# Side-chain replacements in a minibinder against a GIY-YIG endonuclease domain

We begin with a 90-residue minibinder of helices and strands, for which the prediction finds no settled position on its target. That target is the GIY-YIG domain of probable intron-encoded endonuclease 1 from Neurospora crassa.

The target sequence: DKGGIYSFINTVNNNQYIGSAKDFYLRLNEHLENKKSNIALQKAFTKYGLDKFIFCIYEYFTYESKIISHKALTDLETSYINRFNFDNLYNF

The starting binder: MEEIEKFKFKNKPIALVGYIEKDENGKEIDPPIVFLKVFKDKKAMESFGEDEGKELVKKNKEIMEKNGIKPKPIKDEKEFDDVVKEVKKR

This is the structural model for those sequences.
């Protein structure tokens, strides 16, 4: 199983949701079923239609230990989030 | 080079699009990237072909470049095939 940093990109307006996962497939399924997802992202799915979005993998991340790897993945996610204008992120 | 694999994932039609950019000698210029697009129905998925895949890659590369992102989603074509296999198991 592979994890890392991902985004859901709204192709209508280029807004996006940025997240991290230990397993992309489990996390993708959670979002598609609206389980532990993001309220703004889900509202956007409903407003624009799921077919207007793409799921993009920004970076793969390999776990070596639970303690060190968890913090490293969280820091990596934050670094990606900080590269974008917060007005264009569903995360907030 | 674009590779497209279309199938159902949790009753939703999807396409995985793998893209590897190579120079004139066949050497990879950038790391390969993978996109996943979800469709509203099977008819829309079946009409998504090579031209649509190229446009999707172009559009998303522009978004990434504007934001200083150089994605590194997979190492090679074998990894894309492995991604497809993993998704199909679900």
């Amino acid at each position: 199983d592979k994890g890392g940093i991902y985004s859901f990109i709204n192709t209508v307006n280029n807004n996006q949701y940025i997240g991290s996962a230990k397993d992309f497939y489990l996390r993708l399924n959670e979002h598609l079923e609206n389980k532990k997802s993001n309220i703004a992202l889900q509202k956007a799915f409903t407003k624009y239609g799921l077919d207007k979005f793409i799921f993009c993998i920004y970076e793969y991340f390999t776990y070596e230990s639970k303690i060190i790897s968890h913090k490293a993945l969280t820091d990596l996610e934050t670094s990606y989030i900080n590269r974008f204008n917060f007005d264009n992120l569903y995360n907030f | 080079m674009e590779e497209i694999e279309k199938f159902k994932f949790k009753n939703k039609p999807i396409a995985l699009v793998g893209y590897i950019e190579k120079d004139e000698n066949g050497k990879e210029i950038d790391p390969p990237i993978v996109f996943l697009k979800v469709f509203k129905d099977k008819k829309a998925m079946e009409s998504f072909g090579e031209d649509e895949g190229k446009e999707l890659v172009k559009k998303n590369k522009e978004i990434m470049e504007k934001n200083g992102i150089k994605p590194k989603p997979i190492k090679d074509e074998k990894e894309f095939d492995d991604v497809v296999k993993e998704v199909k198991k679900r």

Every structure and outcome here comes from computation, with nothing measured. Each variant is made from the best design so far, the incumbent, and compared with it. A replacement is carried forward only when its variant becomes the incumbent.

1. We start with Arg90Gln, at the binder's C-terminus. With the starting design unplaced, Arg90 has no contacts we can trust. The variant scores about level with the incumbent. Its placement is also uncertain, so we cannot say what the neutral glutamine meets.

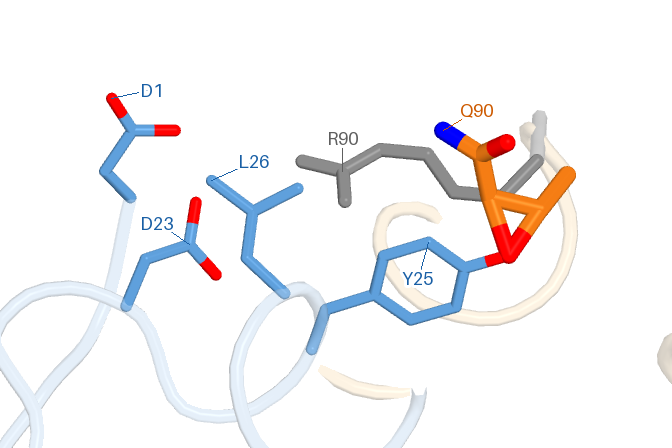
Arg90Gln, with the old side chain in gray, the new one in orange, and target residues including Asp23 and Tyr25 in blue. Throughout, dashed lines are the polar contacts of just the one model drawn; the text follows the consensus of the predictions, so the two can differ.

2. Val83Thr puts a hydroxyl in place of a methyl group in the binder's third helix, where the valine has no reliable partner. Predicted binding is essentially unchanged, and the more polar variant still finds no definite seat on the target.

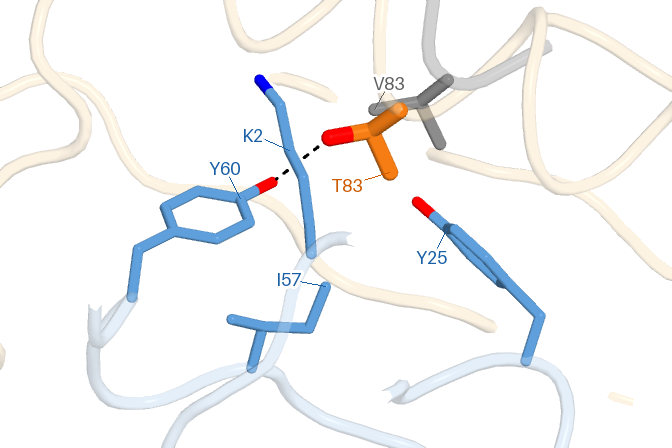
Val83Thr, shown with target Lys2, Tyr25, Ile57 and Tyr60.

3. Val83Leu exchanges that same valine for a longer hydrocarbon side chain. The result is a near tie, again without a dependable pose. Neither added polarity nor added size here seems enough to settle the starting design.

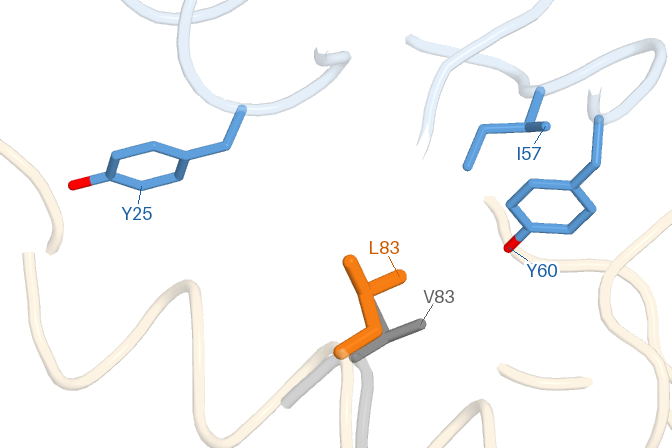
Val83Leu, shown with target Tyr25, Ile57 and Tyr60.

4. Val38Ile adds one carbon to a residue in the binder's third strand, whose contacts are so far undefined. This variant is a far better predicted binder and becomes the incumbent. The complex now has a well-defined arrangement, with Ile38 resting against target Leu32. The extra reach plausibly completes a hydrophobic patch, though without a reliable earlier pose we cannot assign the whole gain to that contact.

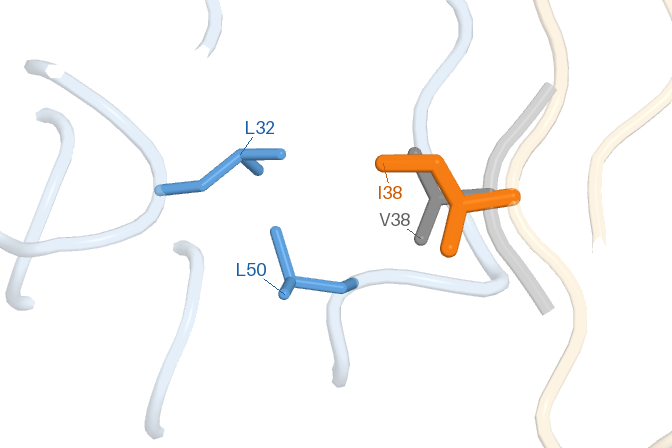
Val38Ile beside target Leu32 and Leu50.

5. We return to Arg90Gln, now with Ile38 present. In the incumbent, Arg90 forms a salt bridge with target Asp23 and lies against Tyr25, although the target's positive Lys2 is close by. The replacement is expected to reduce affinity sharply. Gln90 keeps the tyrosine contact but loses the salt bridge, which is probably worth more than any relief from charge repulsion. Notice that an edit that makes no difference in an unplaced binder can matter once there is an interface to disturb.

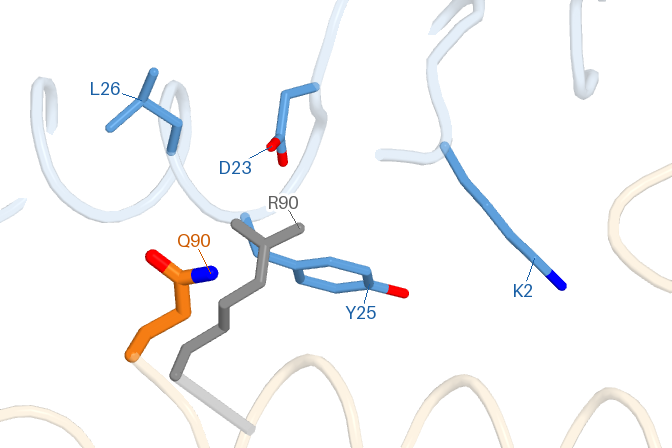
Arg90Gln among target Lys2, Asp23, Tyr25 and Leu26.

6. Phe35Val removes an aromatic ring from the binder's third strand, where it covers target Ile54 and Cys56. The variant scores far below the incumbent. Valine reaches only Ile54, and the backbone hydrogen bond between binder Val34 and target Ile57 disappears as well. The broad ring may both bury the surface of the target strand and help hold the two backbones together.

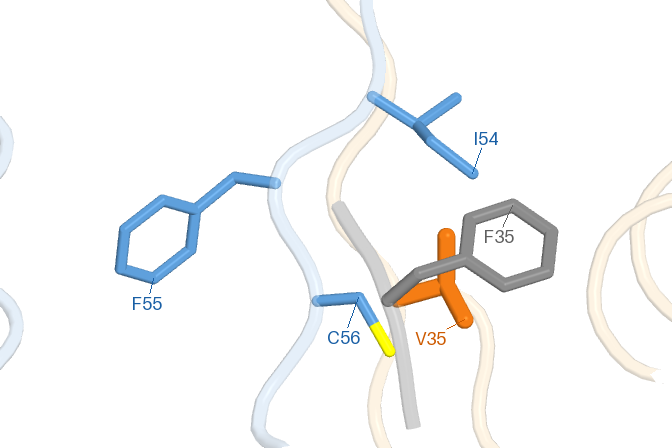
Phe35Val next to target Ile54, Phe55 and Cys56.

7. Asn67Trp places the largest side chain in the binder's second helix, at a position that touches target Phe84. It is predicted to diminish binding severely. The binder can no longer be placed with confidence, so we have no new contacts to inspect. One possibility is that tryptophan's fused rings are too large for this site.

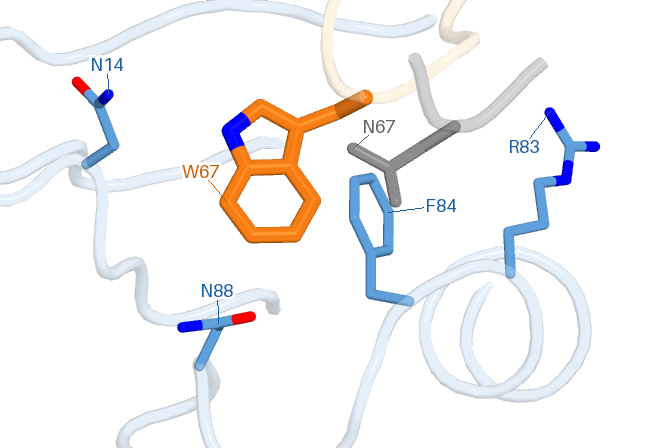
Asn67Trp with target Asn14, Arg83, Phe84 and Asn88.

8. Phe9Val shrinks a residue in the binder's first strand that nestles against Tyr25, Leu28 and Leu32 on a target helix. The variant is a much poorer predicted binder, and its pose shifts. Val9 meets target Asn29 and Leu32, while binder Pro31, Pro32 and Ile33 pick up contacts around target Tyr60 and Ile57. Binder Lys10, Lys12 and Phe35 all lose contacts. Valine appears too small to anchor the binder where phenylalanine does.

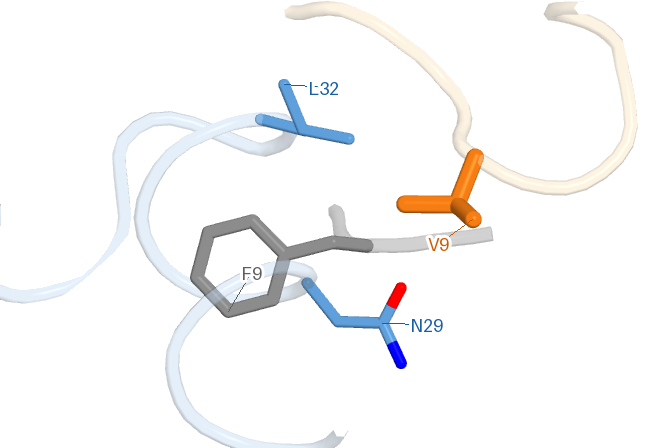
Phe9Val with target Asn29 and Leu32, the old binder laid onto the new pose.

9. Phe9Lys trades the same ring, with its contacts to target Tyr25, Leu28 and Leu32, for a flexible, positively charged chain. This scores far below the incumbent, and no trustworthy pose remains. Lysine has length but lacks a flat face, and burying its charge among these hydrophobic side chains is likely to be costly.

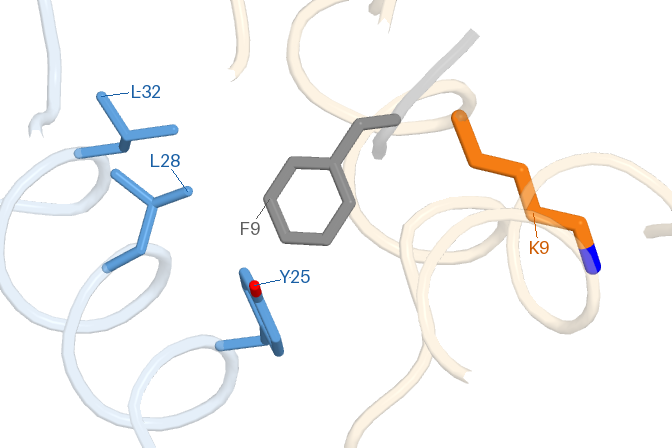
Phe9Lys laid onto the earlier design's pose, with target Tyr25, Leu28 and Leu32.

10. Ile69Arg changes a binder loop residue that sits among target Tyr58, Tyr80, Arg83 and Phe84. The replacement is expected to reduce affinity greatly, and the binder's position becomes uncertain. A compact hydrocarbon suits this largely aromatic pocket. Arginine probably fits it poorly, and would also bring a positive charge toward the target's own Arg83.

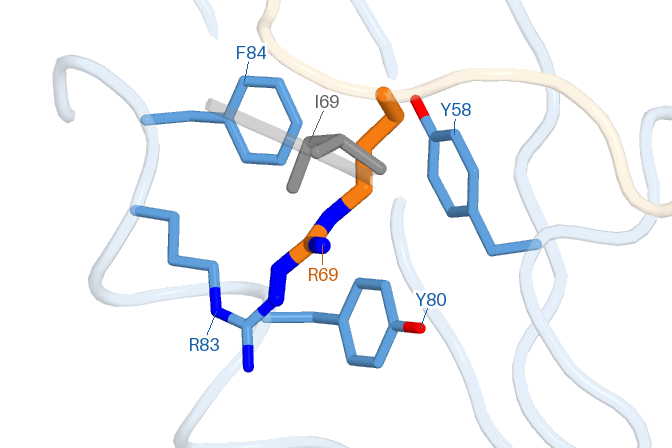
Ile69Arg among target Tyr58, Tyr80, Arg83 and Phe84.

11. Ile63Tyr introduces a ring and a hydroxyl into the binder's second helix, where isoleucine touches target Ile9 and Asn14. The variant is a far poorer predicted binder. Tyrosine keeps both partners and even adds hydrogen bonds to target Gln16 and the backbone of Asn14. Elsewhere, however, binder Ile38 parts from target Leu32, and binder Lys59 from target Thr11. Making room for the ring may disturb more than the new bonds repay.

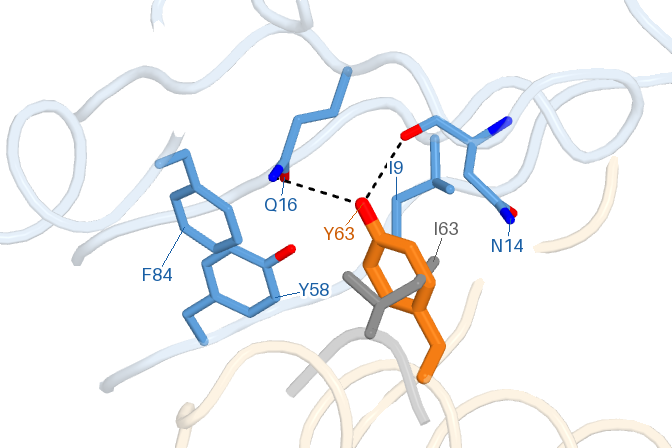
Ile63Tyr with target residues including Ile9, Asn14 and Gln16.

12. Ile63Val goes the other way in size, trimming one carbon from the side chain that meets target Ile9 and Asn14. It is predicted to diminish binding by a wide margin. Val63 retains only Asn14, and the backbone bond from binder Val34 to target Ile57 is lost. Taken with the tyrosine result, this suggests a site that needs some reach without much bulk.

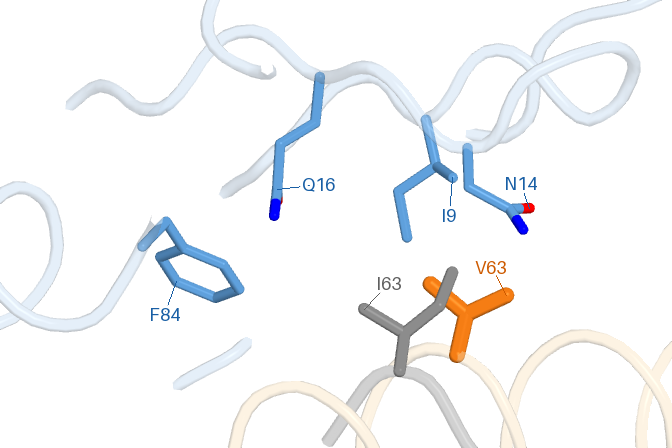
Ile63Val with target Ile9, Asn14, Gln16 and Phe84.

13. Lys59Ile lies one turn earlier on that helix. The lysine leans on target Thr11 and donates a hydrogen bond to its backbone. The replacement is expected to enhance affinity, and it joins Ile38 in a new incumbent. Ile59 gives up the hydrogen bond but stays against Thr11, which binder Leu56 now touches too, while binder Ile63 reaches target Phe84. Closer packing along the helix seems to outweigh the lost polar bond.

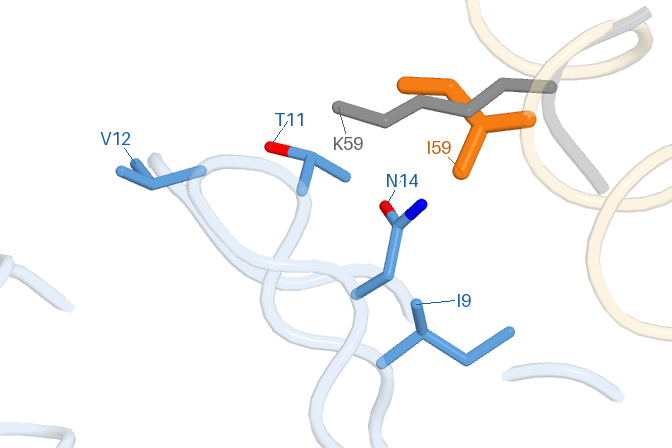
Lys59Ile near target Ile9, Thr11, Val12 and Asn14.

14. Phe9Arg puts a long side chain with a flat, charged tip into the binder's first strand. In the current incumbent, Phe9 contacts target Tyr25 and Leu28. The variant scores far lower and cannot be reliably positioned. Arginine's planar group apparently does not substitute for an uncharged ring on this hydrophobic patch, a reading that agrees with the valine and lysine results.

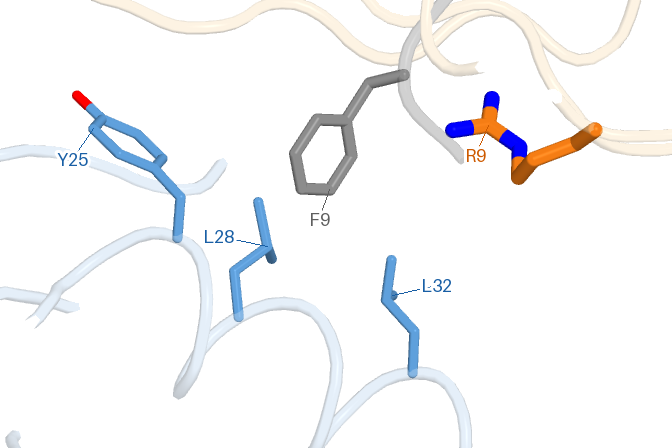
Phe9Arg laid onto the earlier design's pose, with target Tyr25, Leu28 and Leu32.

15. Asn67Phe replaces the small amide beside target Phe84 with a single aromatic ring. Predicted binding stays about the same, so the incumbent keeps its asparagine. Phe67 also touches Phe84, while binder Met64 loses contact with target Tyr58. The site seems to tolerate this ring without rewarding it. Size could explain the contrast with tryptophan, although that variant comes from an earlier incumbent.

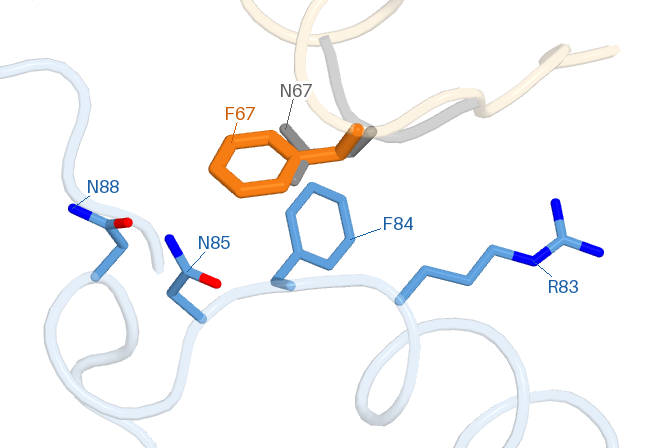
Asn67Phe alongside target Arg83, Phe84, Asn85 and Asn88.

16. Lys72Ile alters a binder loop residue whose backbone is hydrogen-bonded to that of target Tyr58. The variant is a poorer predicted binder. The bond is gone, and Ile72 only grazes target Tyr58 and Tyr60. Binder Ile69 also loses target Arg83, and binder Glu86 loses target Tyr25. Isoleucine branches close to the backbone and may restrict the loop's shape, which is one way a side chain can break a bond it takes no part in.

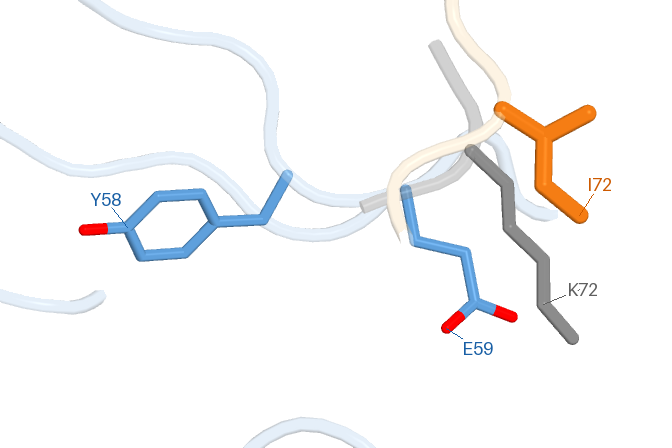
Lys72Ile next to target Tyr58 and Glu59.

17. Val34Leu lengthens a residue in the binder's third strand that engages target Ile57 only through a backbone hydrogen bond. It is predicted to boost binding, and this variant takes over as the incumbent. Leu34 preserves the bond and adds side-chain contact with Ile57, while binder Pro73 gains contact with target Tyr58. The likely benefit is hydrophobic packing laid over an existing strand pairing.

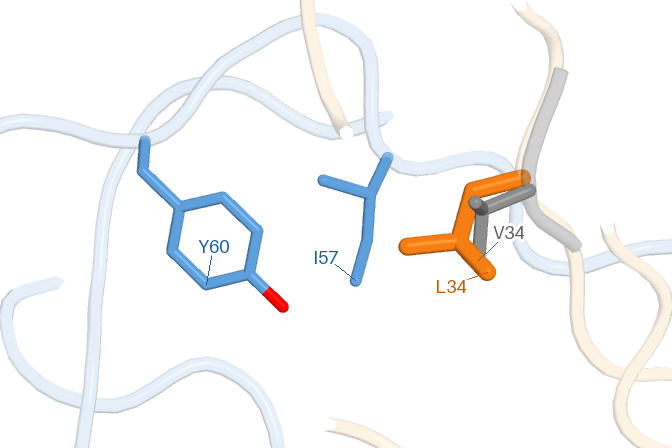
Val34Leu beside target Ile57 and Tyr60.

18. Arg90Met puts a long, uncharged side chain at the binder's terminus, where arginine pairs with target Asp23 and rests on Tyr25. The variant scores below the incumbent. Methionine touches target Tyr25 and Leu26 but cannot form the salt bridge, and binder Pro73 and Glu86 each lose a contact. As with glutamine in the well-placed binder, keeping the tyrosine contact does not appear to make up for the missing charge pair.

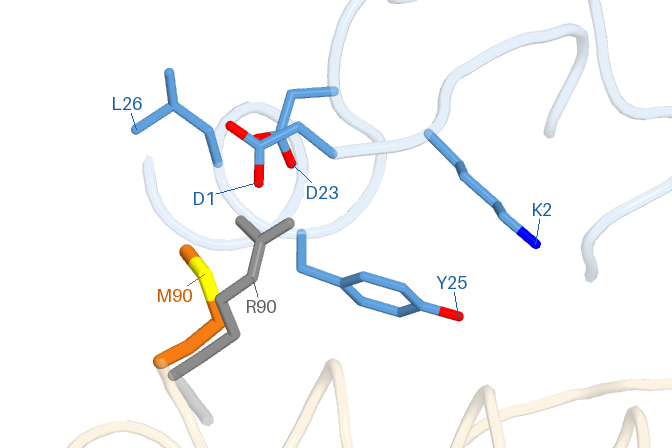
Arg90Met with target residues including Asp23, Tyr25 and Leu26.

19. Ile63Gln brings a polar amide to the second-helix position that now touches target Ile9, Asn14 and Phe84. The variant scores about even with the incumbent and is not adopted. Gln63 keeps only Asn14, while elsewhere binder Phe9 gains target Leu32 and binder Leu36 gains target Phe55. Local contacts do not explain why glutamine is tolerated when valine is not. Its length and flexibility may help, as may the Ile59 and Leu34 now present.

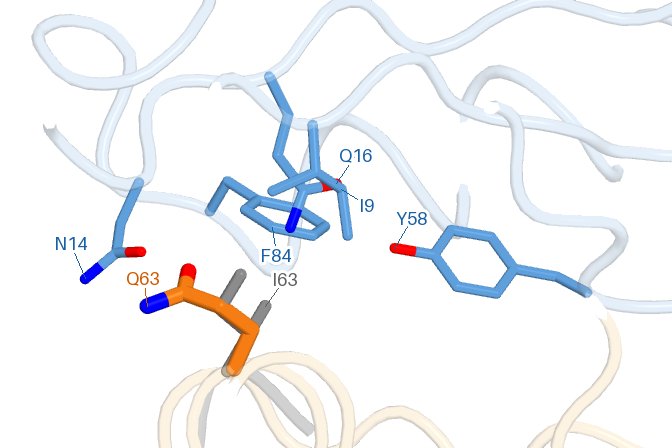
Ile63Gln with target residues including Ile9, Asn14 and Phe84.

The best design overall is variant 17, which carries Val38Ile, Lys59Ile and Val34Leu. It scores far above the start and has a confidently predicted interface.

Its sequence: MEEIEKFKFKNKPIALVGYIEKDENGKEIDPPILFLKIFKDKKAMESFGEDEGKELVKINKEIMEKNGIKPKPIKDEKEFDDVVKEVKKR

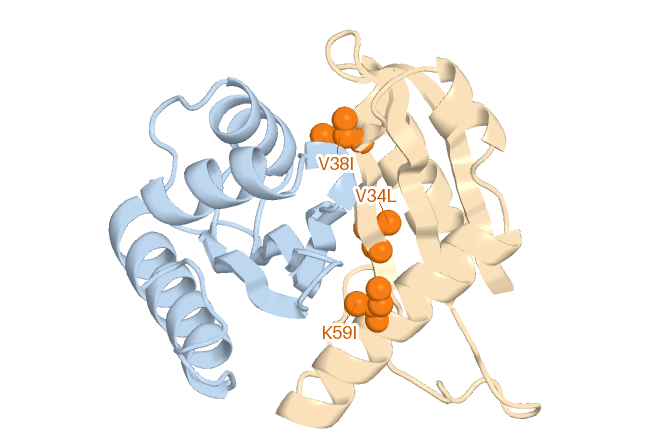
The whole final complex, with the target in pale blue, the binder in pale orange, and the side chains of Leu34, Ile38 and Ile59 as orange spheres.

So what does this target want from a binder? At the centre, the predictions favor a strand that pairs with the target's own, here through backbone bonds from binder Leu34 and Leu36 to target Ile57 and Phe55. That strand does best with hydrophobic side chains of sufficient reach: leucine at 34, phenylalanine at 35 over target Ile54 and Cys56, and isoleucine at 38 against target Leu32 and Leu50.

Around the target helix bearing Tyr25 and Leu28, they favor an aromatic ring at binder position 9, together with arginine at 90 to pair with target Asp23. Along the binder's second helix and the following loop, they favor isoleucine at 59 against target Thr11, isoleucine at 69 in the aromatic pocket, and a residue at 72, here lysine, that preserves the backbone bond to target Tyr58. There is some latitude at binder position 63, which accepts the mid-sized isoleucine or glutamine, and at 67, which accepts asparagine or phenylalanine.

The predictions argue against shrinking the binder's rings at 9 and 35, putting positive charge at 9 or 69, or removing it at 90. They also disfavor valine or tyrosine at 63, tryptophan at 67 and isoleucine at 72. Across these variants, an added contact tends to improve predicted binding only when the rest of the interface stays in place.